# Side-chain swaps at a nanobody interface with a VapC toxin

A tryptophan sits among aliphatic side chains at a largely helical site on the target, a VapC family toxin from a type II toxin-antitoxin system of Pseudomonadota. The binder is a nanobody.

Target sequence: MIVLDTHALLWWVNGDSQLSQSALETIEHELLADDGEILISAISAWEIALLVEKERLTLSMAIDDWLDTVEEIEGVRIVAVDAATAVESTRLPESSTKTRQIG

Starting nanobody: QVQLQESGGGLVQAGGSLRLSCAASGITFSNYRIAWYRQTPGKQRERIAIISQKPFTVYVDSVKGRFTISRDDAKNTMYLQMNSLIPEDTAVYYCNLVNLNIEEISIFWGRGTQVTVSS

Computed backbone of the complex, before any changes:
Amino acid sequence: MIVLDTHALLWWVNGDSQLSQSALETIEHELLADDGEILISAISAWEIALLVEKERLTLSMAIDDWLDTVEEIEGVRIVAVDAATAVESTRLPESSTKTRQIG
Amino acid sequence: QVQLQESGGGLVQAGGSLRLSCAASGITFSNYRIAWYRQTPGKQRERIAIISQKPFTVYVDSVKGRFTISRDDAKNTMYLQMNSLIPEDTAVYYCNLVNLNIEEISIFWGRGTQVTVSS
Repeated sequence: MIVLDTHALLWWVNGDSQLSQSALETIEHELLADDGEILISAISAWEIALLVEKERLTLSMAIDDWLDTVEEIEGVRIVAVDAATAVESTRLPESSTKTRQIG
Repeated sequence: QVQLQESGGGLVQAGGSLRLSCAASGITFSNYRIAWYRQTPGKQRERIAIISQKPFTVYVDSVKGRFTISRDDAKNTMYLQMNSLIPEDTAVYYCNLVNLNIEEISIFWGRGTQVTVSS
């Protein structure tokens, strides 16, 4: 089980050389394991949606379709629970409320 | 329209070899991840080999050393060379292509080709 942060996810999906060879090998070995999983936090999905909204990332498809397609990669899951819960449990009132409303 | 077509399956005796091909049309093989999967009746589909970037390949232990994944980008064709086949390799083999373009990620599946290994 491996958790990808936002940059690692984008580099992996794009085949970007900023993702190190060892990180790429680790991801692909995990995806081959019988019980292997790549986990993506819902926070990262939200960050990607913000990059698209701010025109810092351009997609030729709807963001919802893009995220659904990422989750269709076998062994890849977007998880809302522990990362989002941990952020909310430590949140400052202003920032966490705005984050929820954006998503 | 992208289409993937597997071929090269068939009946072979244990210890024999087969070469599976996966021909793609409607896409240029430039920035993609290719995998071979197999499925036996009543079981979940198993990932068996991946080629992610040209020199990098990964295999499950059950096929490592016997199977070789490769690609020929000029022909838009991917291959699985299967040697030293055993009856446990009997399955439908599928190719899977993930187009890794951050602006548009997409996933394609072939229709599958049957491999039967007799003892």

All structures are models, and each change's effect on binding is computed rather than measured. Numbering is sequential along each chain, and residues belong to the nanobody unless marked as the target's. Each variant derives from, and is compared with, the best design so far, called the parent.

## CDR2 and the far end of CDR3

Variant 1 swaps Y to R at position 59 in CDR2 and I to F at position 107 in CDR3. Y59 grazes target L32, while I107 rests on target T69, E72 and I73. Predicted binding is reduced, and the complex cannot be modelled reliably. A phenyl ring may be too bulky for this helix face, although the new charge could also contribute.

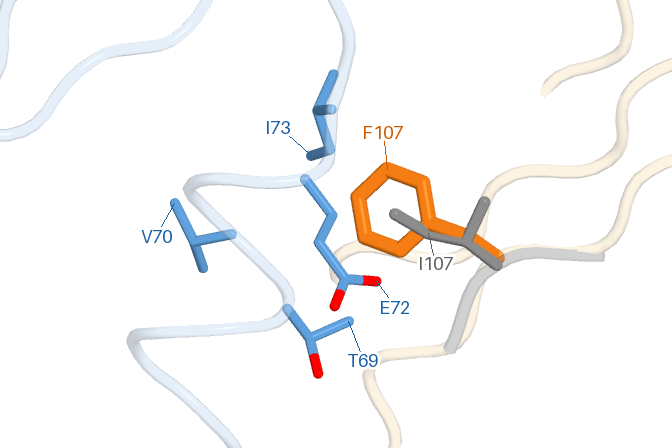
I to F at position 107, laid onto the parent's pose, with the old side chain gray, the new one orange and target T69, V70, E72 and I73 blue. Throughout, dashed lines are the polar contacts of just the one model drawn; the description keeps to bonds found in a majority of the models.

Variant 2 changes CDR3, with E to W at position 103 and I to S at position 105. The E103 backbone hydrogen-bonds to target S60, and I105 contacts target V13, W66 and T69. The variant scores below the parent and has no dependable pose. A small, polar serine plausibly leaves that hydrophobic patch uncovered.

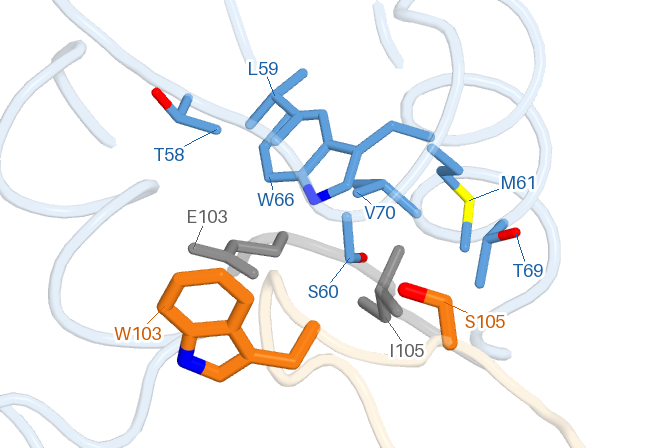
E to W at position 103 and I to S at position 105, with target S60, M61, W66 and T69.

Variant 3 combines I to L at position 50 in CDR2 with S to Y at position 106 in CDR3. I50 lies against target L32, and S106 brushes target T69. It is predicted to bind worse. Its placement is uncertain, so contacts cannot explain the loss.

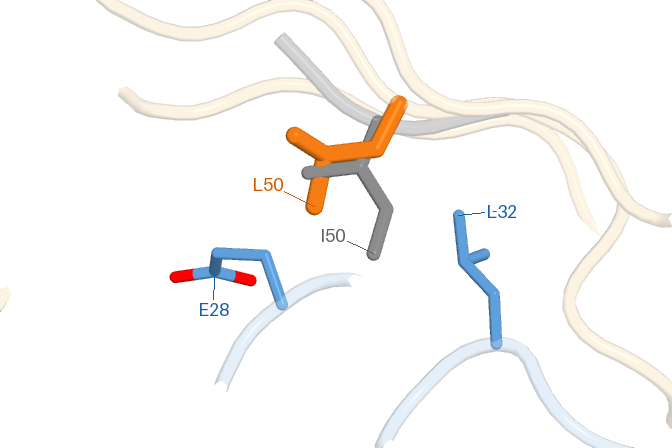
I to L at position 50, beside target E28 and L32.

Variant 4 swaps I to V at position 102 and S to G at position 106. I102, in CDR3, contacts target L10, N14 and L57, and its backbone bonds to target N14 and W66; S106 skims target T69. Predicted binding is essentially unchanged, and the starting design remains the parent. V102 keeps these partners and adds packing against target V13 and W66, while N31 loses its hydrogen bond to target N14. A smaller branched side chain appears to be tolerated here.

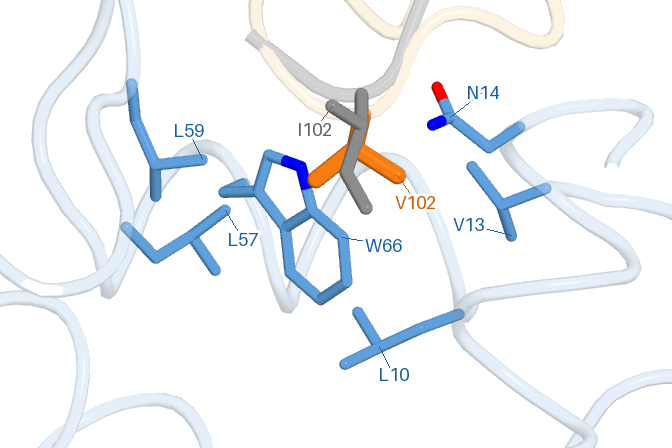
I to V at position 102, among target L10, V13, N14, L57 and W66.

## The loop at target D16 and the helix bearing target W66

Variant 5 pairs K to R at position 54 in CDR2 with I to L at position 105. K54 has no consistent partner, and I105 touches target V13, W66 and T69. Predicted binding is greatly improved, and this variant becomes the parent. R54 hydrogen-bonds to target Q21 and the backbone of target D16 and L19, and lies along target L24. L105 additionally reaches target V70. Arginine's guanidinium group can bridge more acceptors than lysine's amine, and leucine may fit the patch better, but the contributions are not separated.

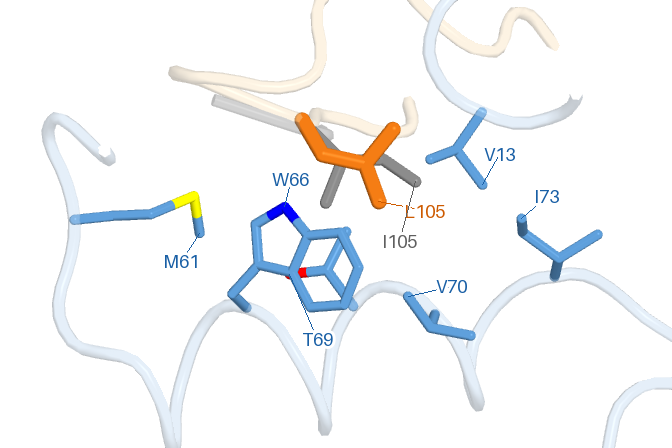
I to L at position 105, against target V13, W66, T69 and V70.

Variant 6 carries E to N at position 104 and I to V at position 107. E104 only skirts target S60 and M61, whereas I107 leans on target T69, E72 and I73. The variant comes out ahead in the prediction, and both swaps are kept. N104 hydrogen-bonds to target S60, V107 retains only target E72, and V98 picks up target I73. The new bond, the removal of a charge near an acidic target, or an easier fit could account for the gain.

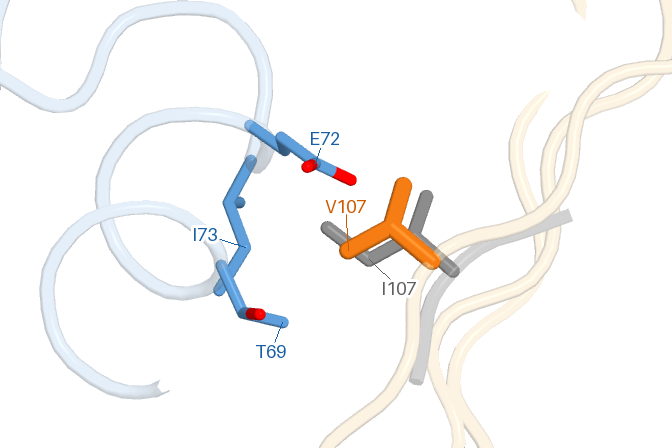
I to V at position 107, with target T69, E72 and I73.

## The helix bearing target E28 and the flanks of CDR3

Variant 7 swaps F to Y at position 56, V to A at position 98 and V to I at position 107. F56 in CDR2 covers target E25 and E28; in CDR3, V98 meets target I73 and V107 meets target E72. It is expected to be a much weaker binder, and no reliable pose emerges. Alanine may fall short of target I73, or the tyrosine hydroxyl may sit poorly on the helix.

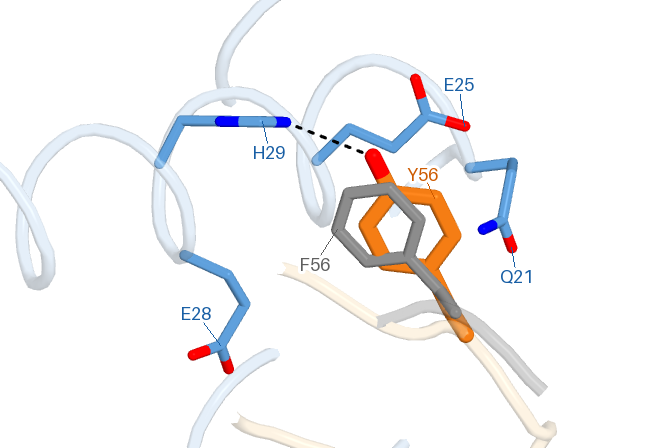
F to Y at position 56, near target E25, E28 and H29.

Variant 8 joins N to T at position 101 with V to I at position 107. N101 pairs backbone to backbone with target V13, and V107 touches target E72. It scores far below the parent, with its placement unresolved. Because earlier parents accommodate I107, suspicion falls on threonine, whose branching could distort the CDR3 backbone.

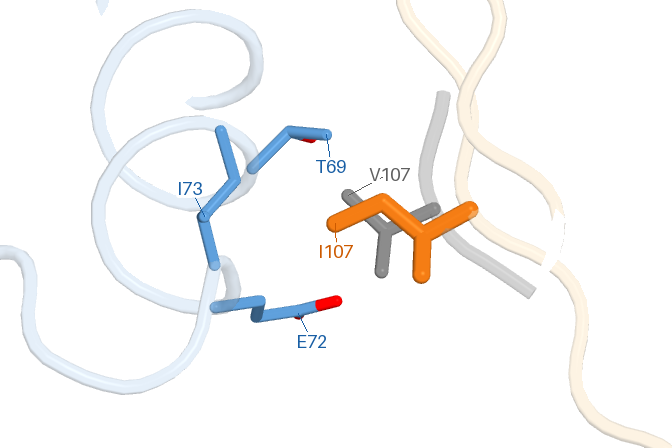
V to I at position 107, with target T69, E72 and I73.

Variant 9 alters CDR2 through F to Y at position 56 and V to N at position 58. F56 lies over target E25 and E28, and V58 over target H29 and L32. Predicted binding is sharply reduced. The nanobody shifts, bringing both new residues onto target L32, whose backbone bonds to N58, and R33 loses its salt bridge to target E28. Added polarity seems to unseat this nonpolar face.

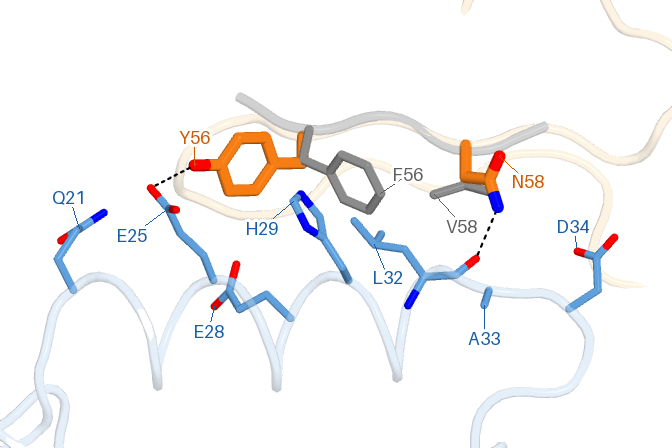
F to Y at position 56 and V to N at position 58, with the parent laid onto the new pose, near target E25, E28, H29 and L32.

Variant 10 introduces I to K at position 50 and N to Q at position 99 in CDR3. I50 contacts target L32, and N99 just reaches target V13. It falls far behind in the prediction and cannot be placed with confidence. Burying a charge against leucine is a likely cost.

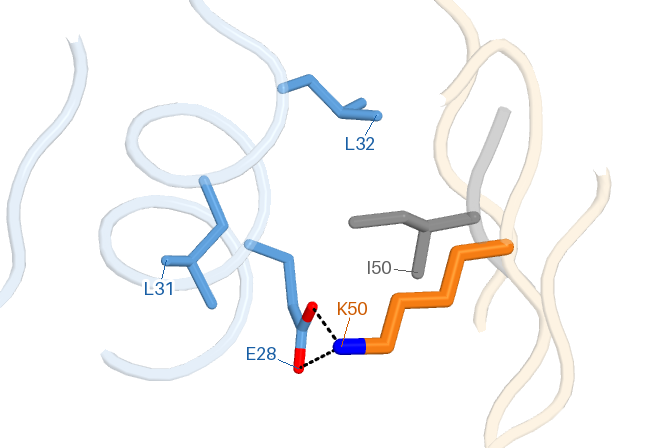
I to K at position 50, beside target E28, L31 and L32.

Variant 11 swaps R to I at position 33 in CDR1 and L to T at position 100 in CDR3. R33 forms the salt bridge with target E28, and L100 covers target V13 and G15. It is predicted to bind much worse, without a trustworthy pose. Isoleucine cannot pair with a carboxylate and threonine offers less nonpolar surface, so either could be responsible.

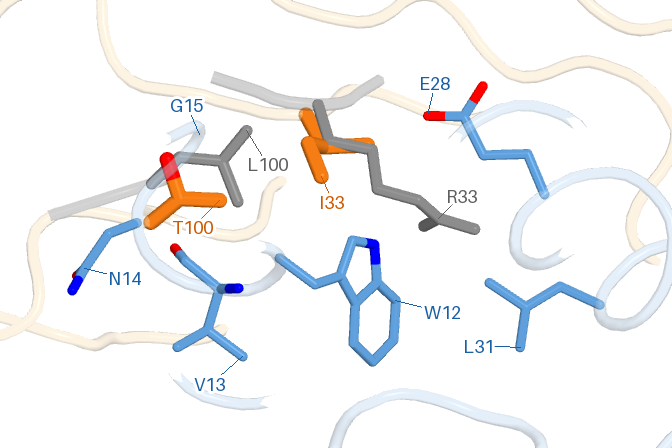
R to I at position 33 and L to T at position 100, with target V13, G15 and E28.

## The CDR3 tip and the CDR1 and CDR2 face

Variant 12 has I to L at position 102 and L to A at position 105. I102 nestles among target L10, N14 and L57, and L105 among target V13, W66, T69 and V70. Predicted binding is greatly reduced, and the modelled complex is uncertain. Alanine probably leaves a gap beside target W66, while leucine's different branching may add strain at 102.

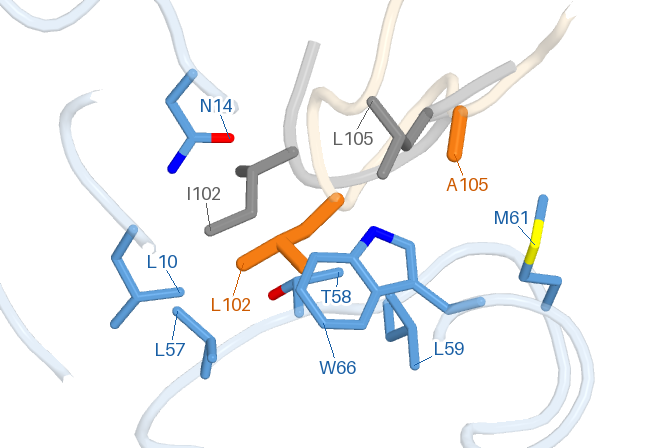
I to L at position 102 and L to A at position 105, with target L10, N14, L57 and W66.

Variant 13 combines R to E at position 54 with E to P at position 103. R54 bonds to target D16, L19 and Q21, and E103 pairs with the backbone of target S60. The variant scores far below the parent and yields no convincing pose. Both swaps remove hydrogen-bond donors, a plausible cause: glutamate cannot donate to carbonyls, and proline lacks a backbone NH.

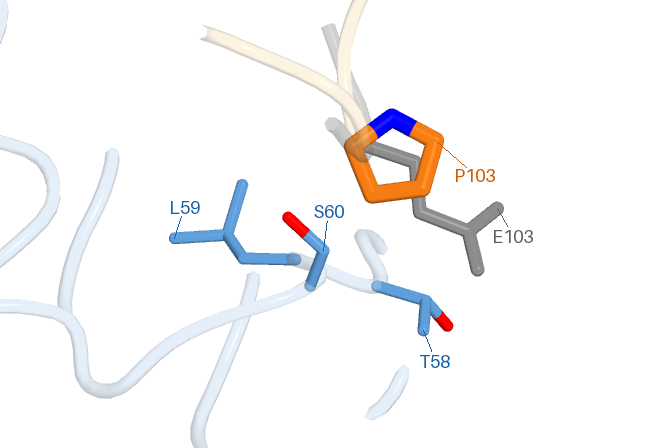
E to P at position 103, alongside target T58, L59 and S60.

Variant 14 swaps I to M at position 50 and E to S at position 103. I50 touches target L32, and E103 runs along target T58, L59 and S60. A much weaker binder is expected. M50 spreads over target E28, L31 and L32, while S103 keeps a bond to target S60 but loses the packing and the backbone-to-backbone pairing. That lost pairing may matter, or methionine's wider reach may reflect crowding.

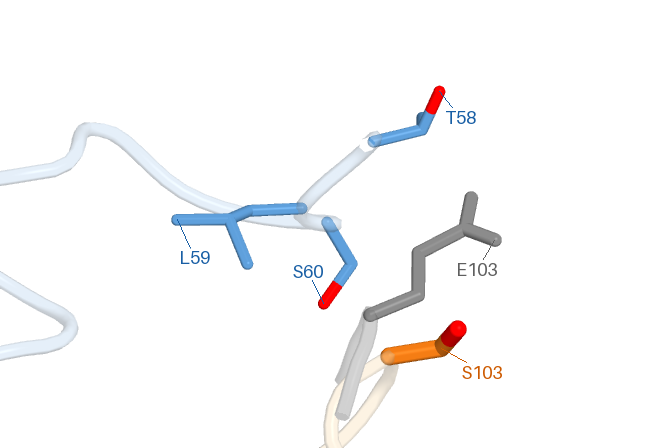
E to S at position 103, alongside target T58, L59 and S60.

Variant 15 brings R to Y at position 33 and V to I at position 98, where the old residues engage target E28 and I73, respectively. It comes out far behind in the prediction. Y33 hydrogen-bonds to target W12 and E28, I98 stays on target I73, and R54 takes over the salt bridge. However, N31 loses its bond to target N14, and framework R47 its packing against target L31 and L32. The new polar contacts apparently fail to make up for the original arrangement.

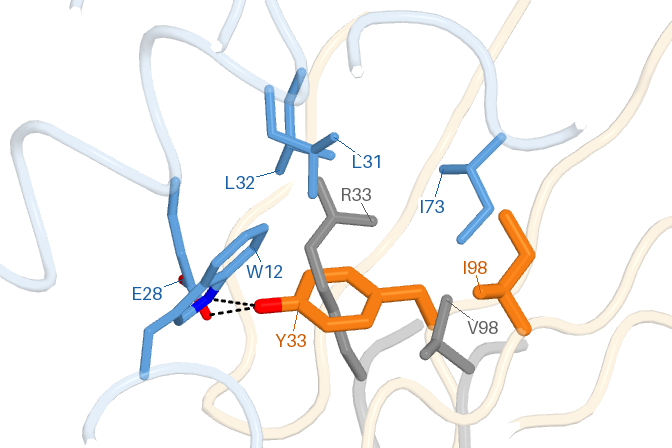
R to Y at position 33 and V to I at position 98, with target W12, E28, L31 and I73.

Variant 16 swaps N to L at position 31 in CDR1, V to S at position 58 and I to T at position 102. N31 bonds to the backbone of target N14, V58 contacts target H29 and L32, and I102 meets target L10, N14 and L57. Predicted binding is much reduced, with no settled pose. Losing a polar side chain at 31 and placing hydroxyls in nonpolar contacts could each contribute.

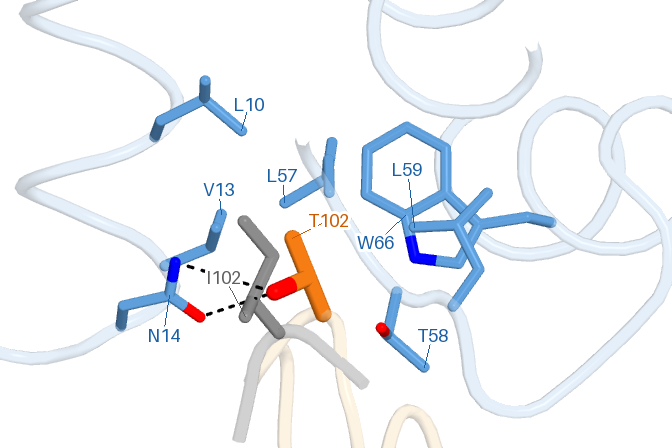
I to T at position 102, among target L10, N14, L57 and W66.

Variant 17 pairs R to K at position 54 with L to M at position 105. R54 holds the backbone of target D16 and L19, and L105 fills the patch around target W66. It is predicted to bind far worse, and its geometry is unreliable. Lysine probably forfeits arginine's bonds, but the starting design docks with K54, so the flexible methionine may share the blame.

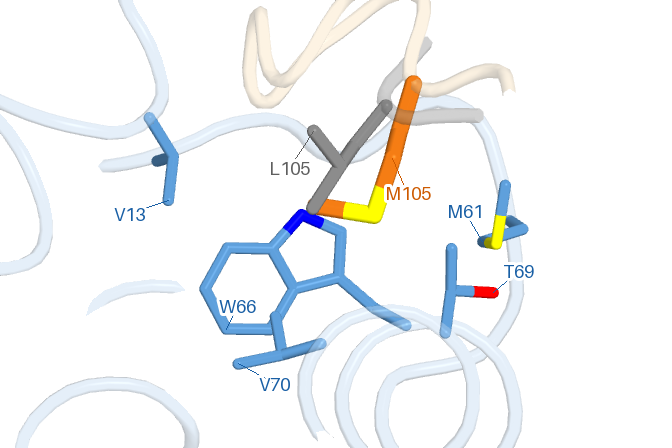
L to M at position 105, against target V13, W66, T69 and V70.

Variant 18 carries R to H at position 54 and I to F at position 102. R54 reaches target D16, L19 and Q21, while I102 sits by target L10, N14 and L57. It scores far below the parent and lacks a credible pose. Histidine may be too short for the loop, and phenylalanine too large for the pocket.

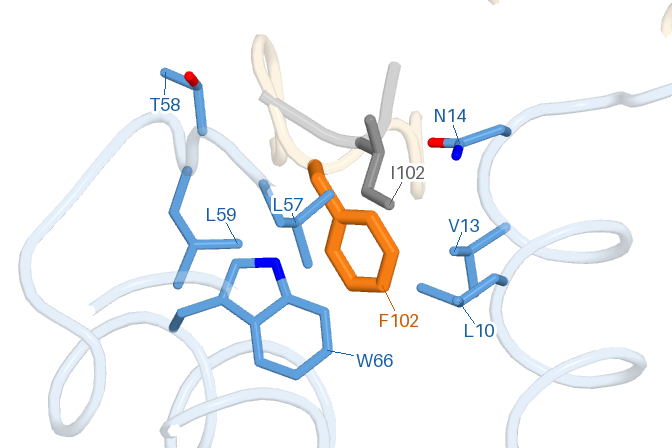
I to F at position 102, among target L10, N14, L57 and W66.

Variant 19 swaps Y to V at position 59, E to Q at position 103 and N to M at position 104. Y59 grazes target L32, and both E103 and N104 hydrogen-bond to target S60. Predicted binding is improved, and all three swaps are kept. Q103 preserves the backbone pairing, while V59 and M104 make only glancing contacts. Elsewhere, R47 gains a bond to the backbone of target A33, I50 reaches target L31, and S52 meets target E28. Removing a negative charge may help, but contacts at the swapped positions do not explain the gain.

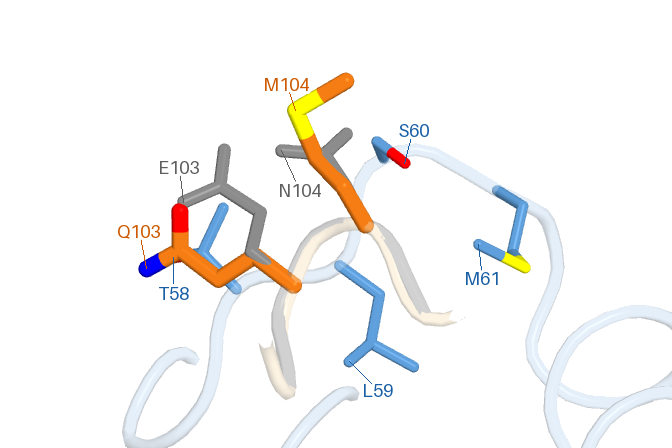
E to Q at position 103 and N to M at position 104, with target T58, L59, S60 and M61.

## The whole interface

Variant 19 is the best design overall, with R54, V59, Q103, M104, L105 and V107 carried forward. It is predicted to bind far better than the starting design, through a confidently modelled interface.

Final nanobody: QVQLQESGGGLVQAGGSLRLSCAASGITFSNYRIAWYRQTPGKQRERIAIISQRPFTVVVDSVKGRFTISRDDAKNTMYLQMNSLIPEDTAVYYCNLVNLNIQMLSVFWGRGTQVTVSS

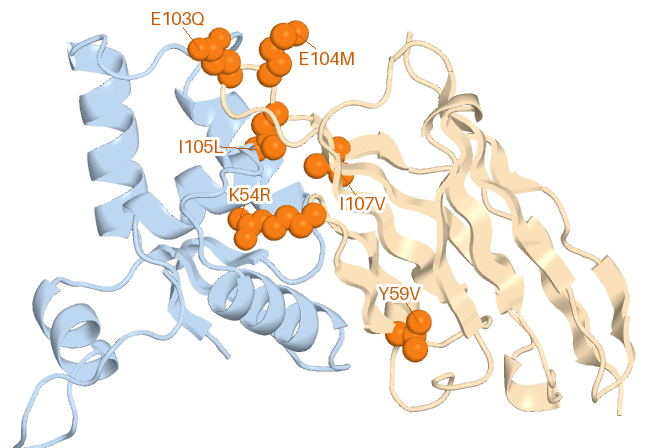
The final complex, with the target pale blue, the nanobody pale orange and side chains that differ from the start as orange spheres.

Because the swaps come in groups, preferences at single positions remain inferences. The predictions favor medium-sized aliphatic side chains in CDR3 around target V13 and W66: leucine at 100 and 105, and isoleucine or valine at 102, with valines at 98 and 107 against target I73 and E72. They also favor intact backbone pairing from 101 and 103 to target V13 and S60, with asparagine at 101 and glutamine or glutamate at 103. Positions 59 and 104 appear more permissive.

Across CDR1 and CDR2, the predictions favor N31 at target N14, arginine at 33 for target E28, arginine at 54 for the backbone of target D16 and L19, and nonpolar I50, F56 and V58 along the target helix from E25 to L32. They disfavor variants that replace either arginine, add polarity to these nonpolar contacts, shrink 105, put aromatic rings at 102 or 107, or place proline at 103.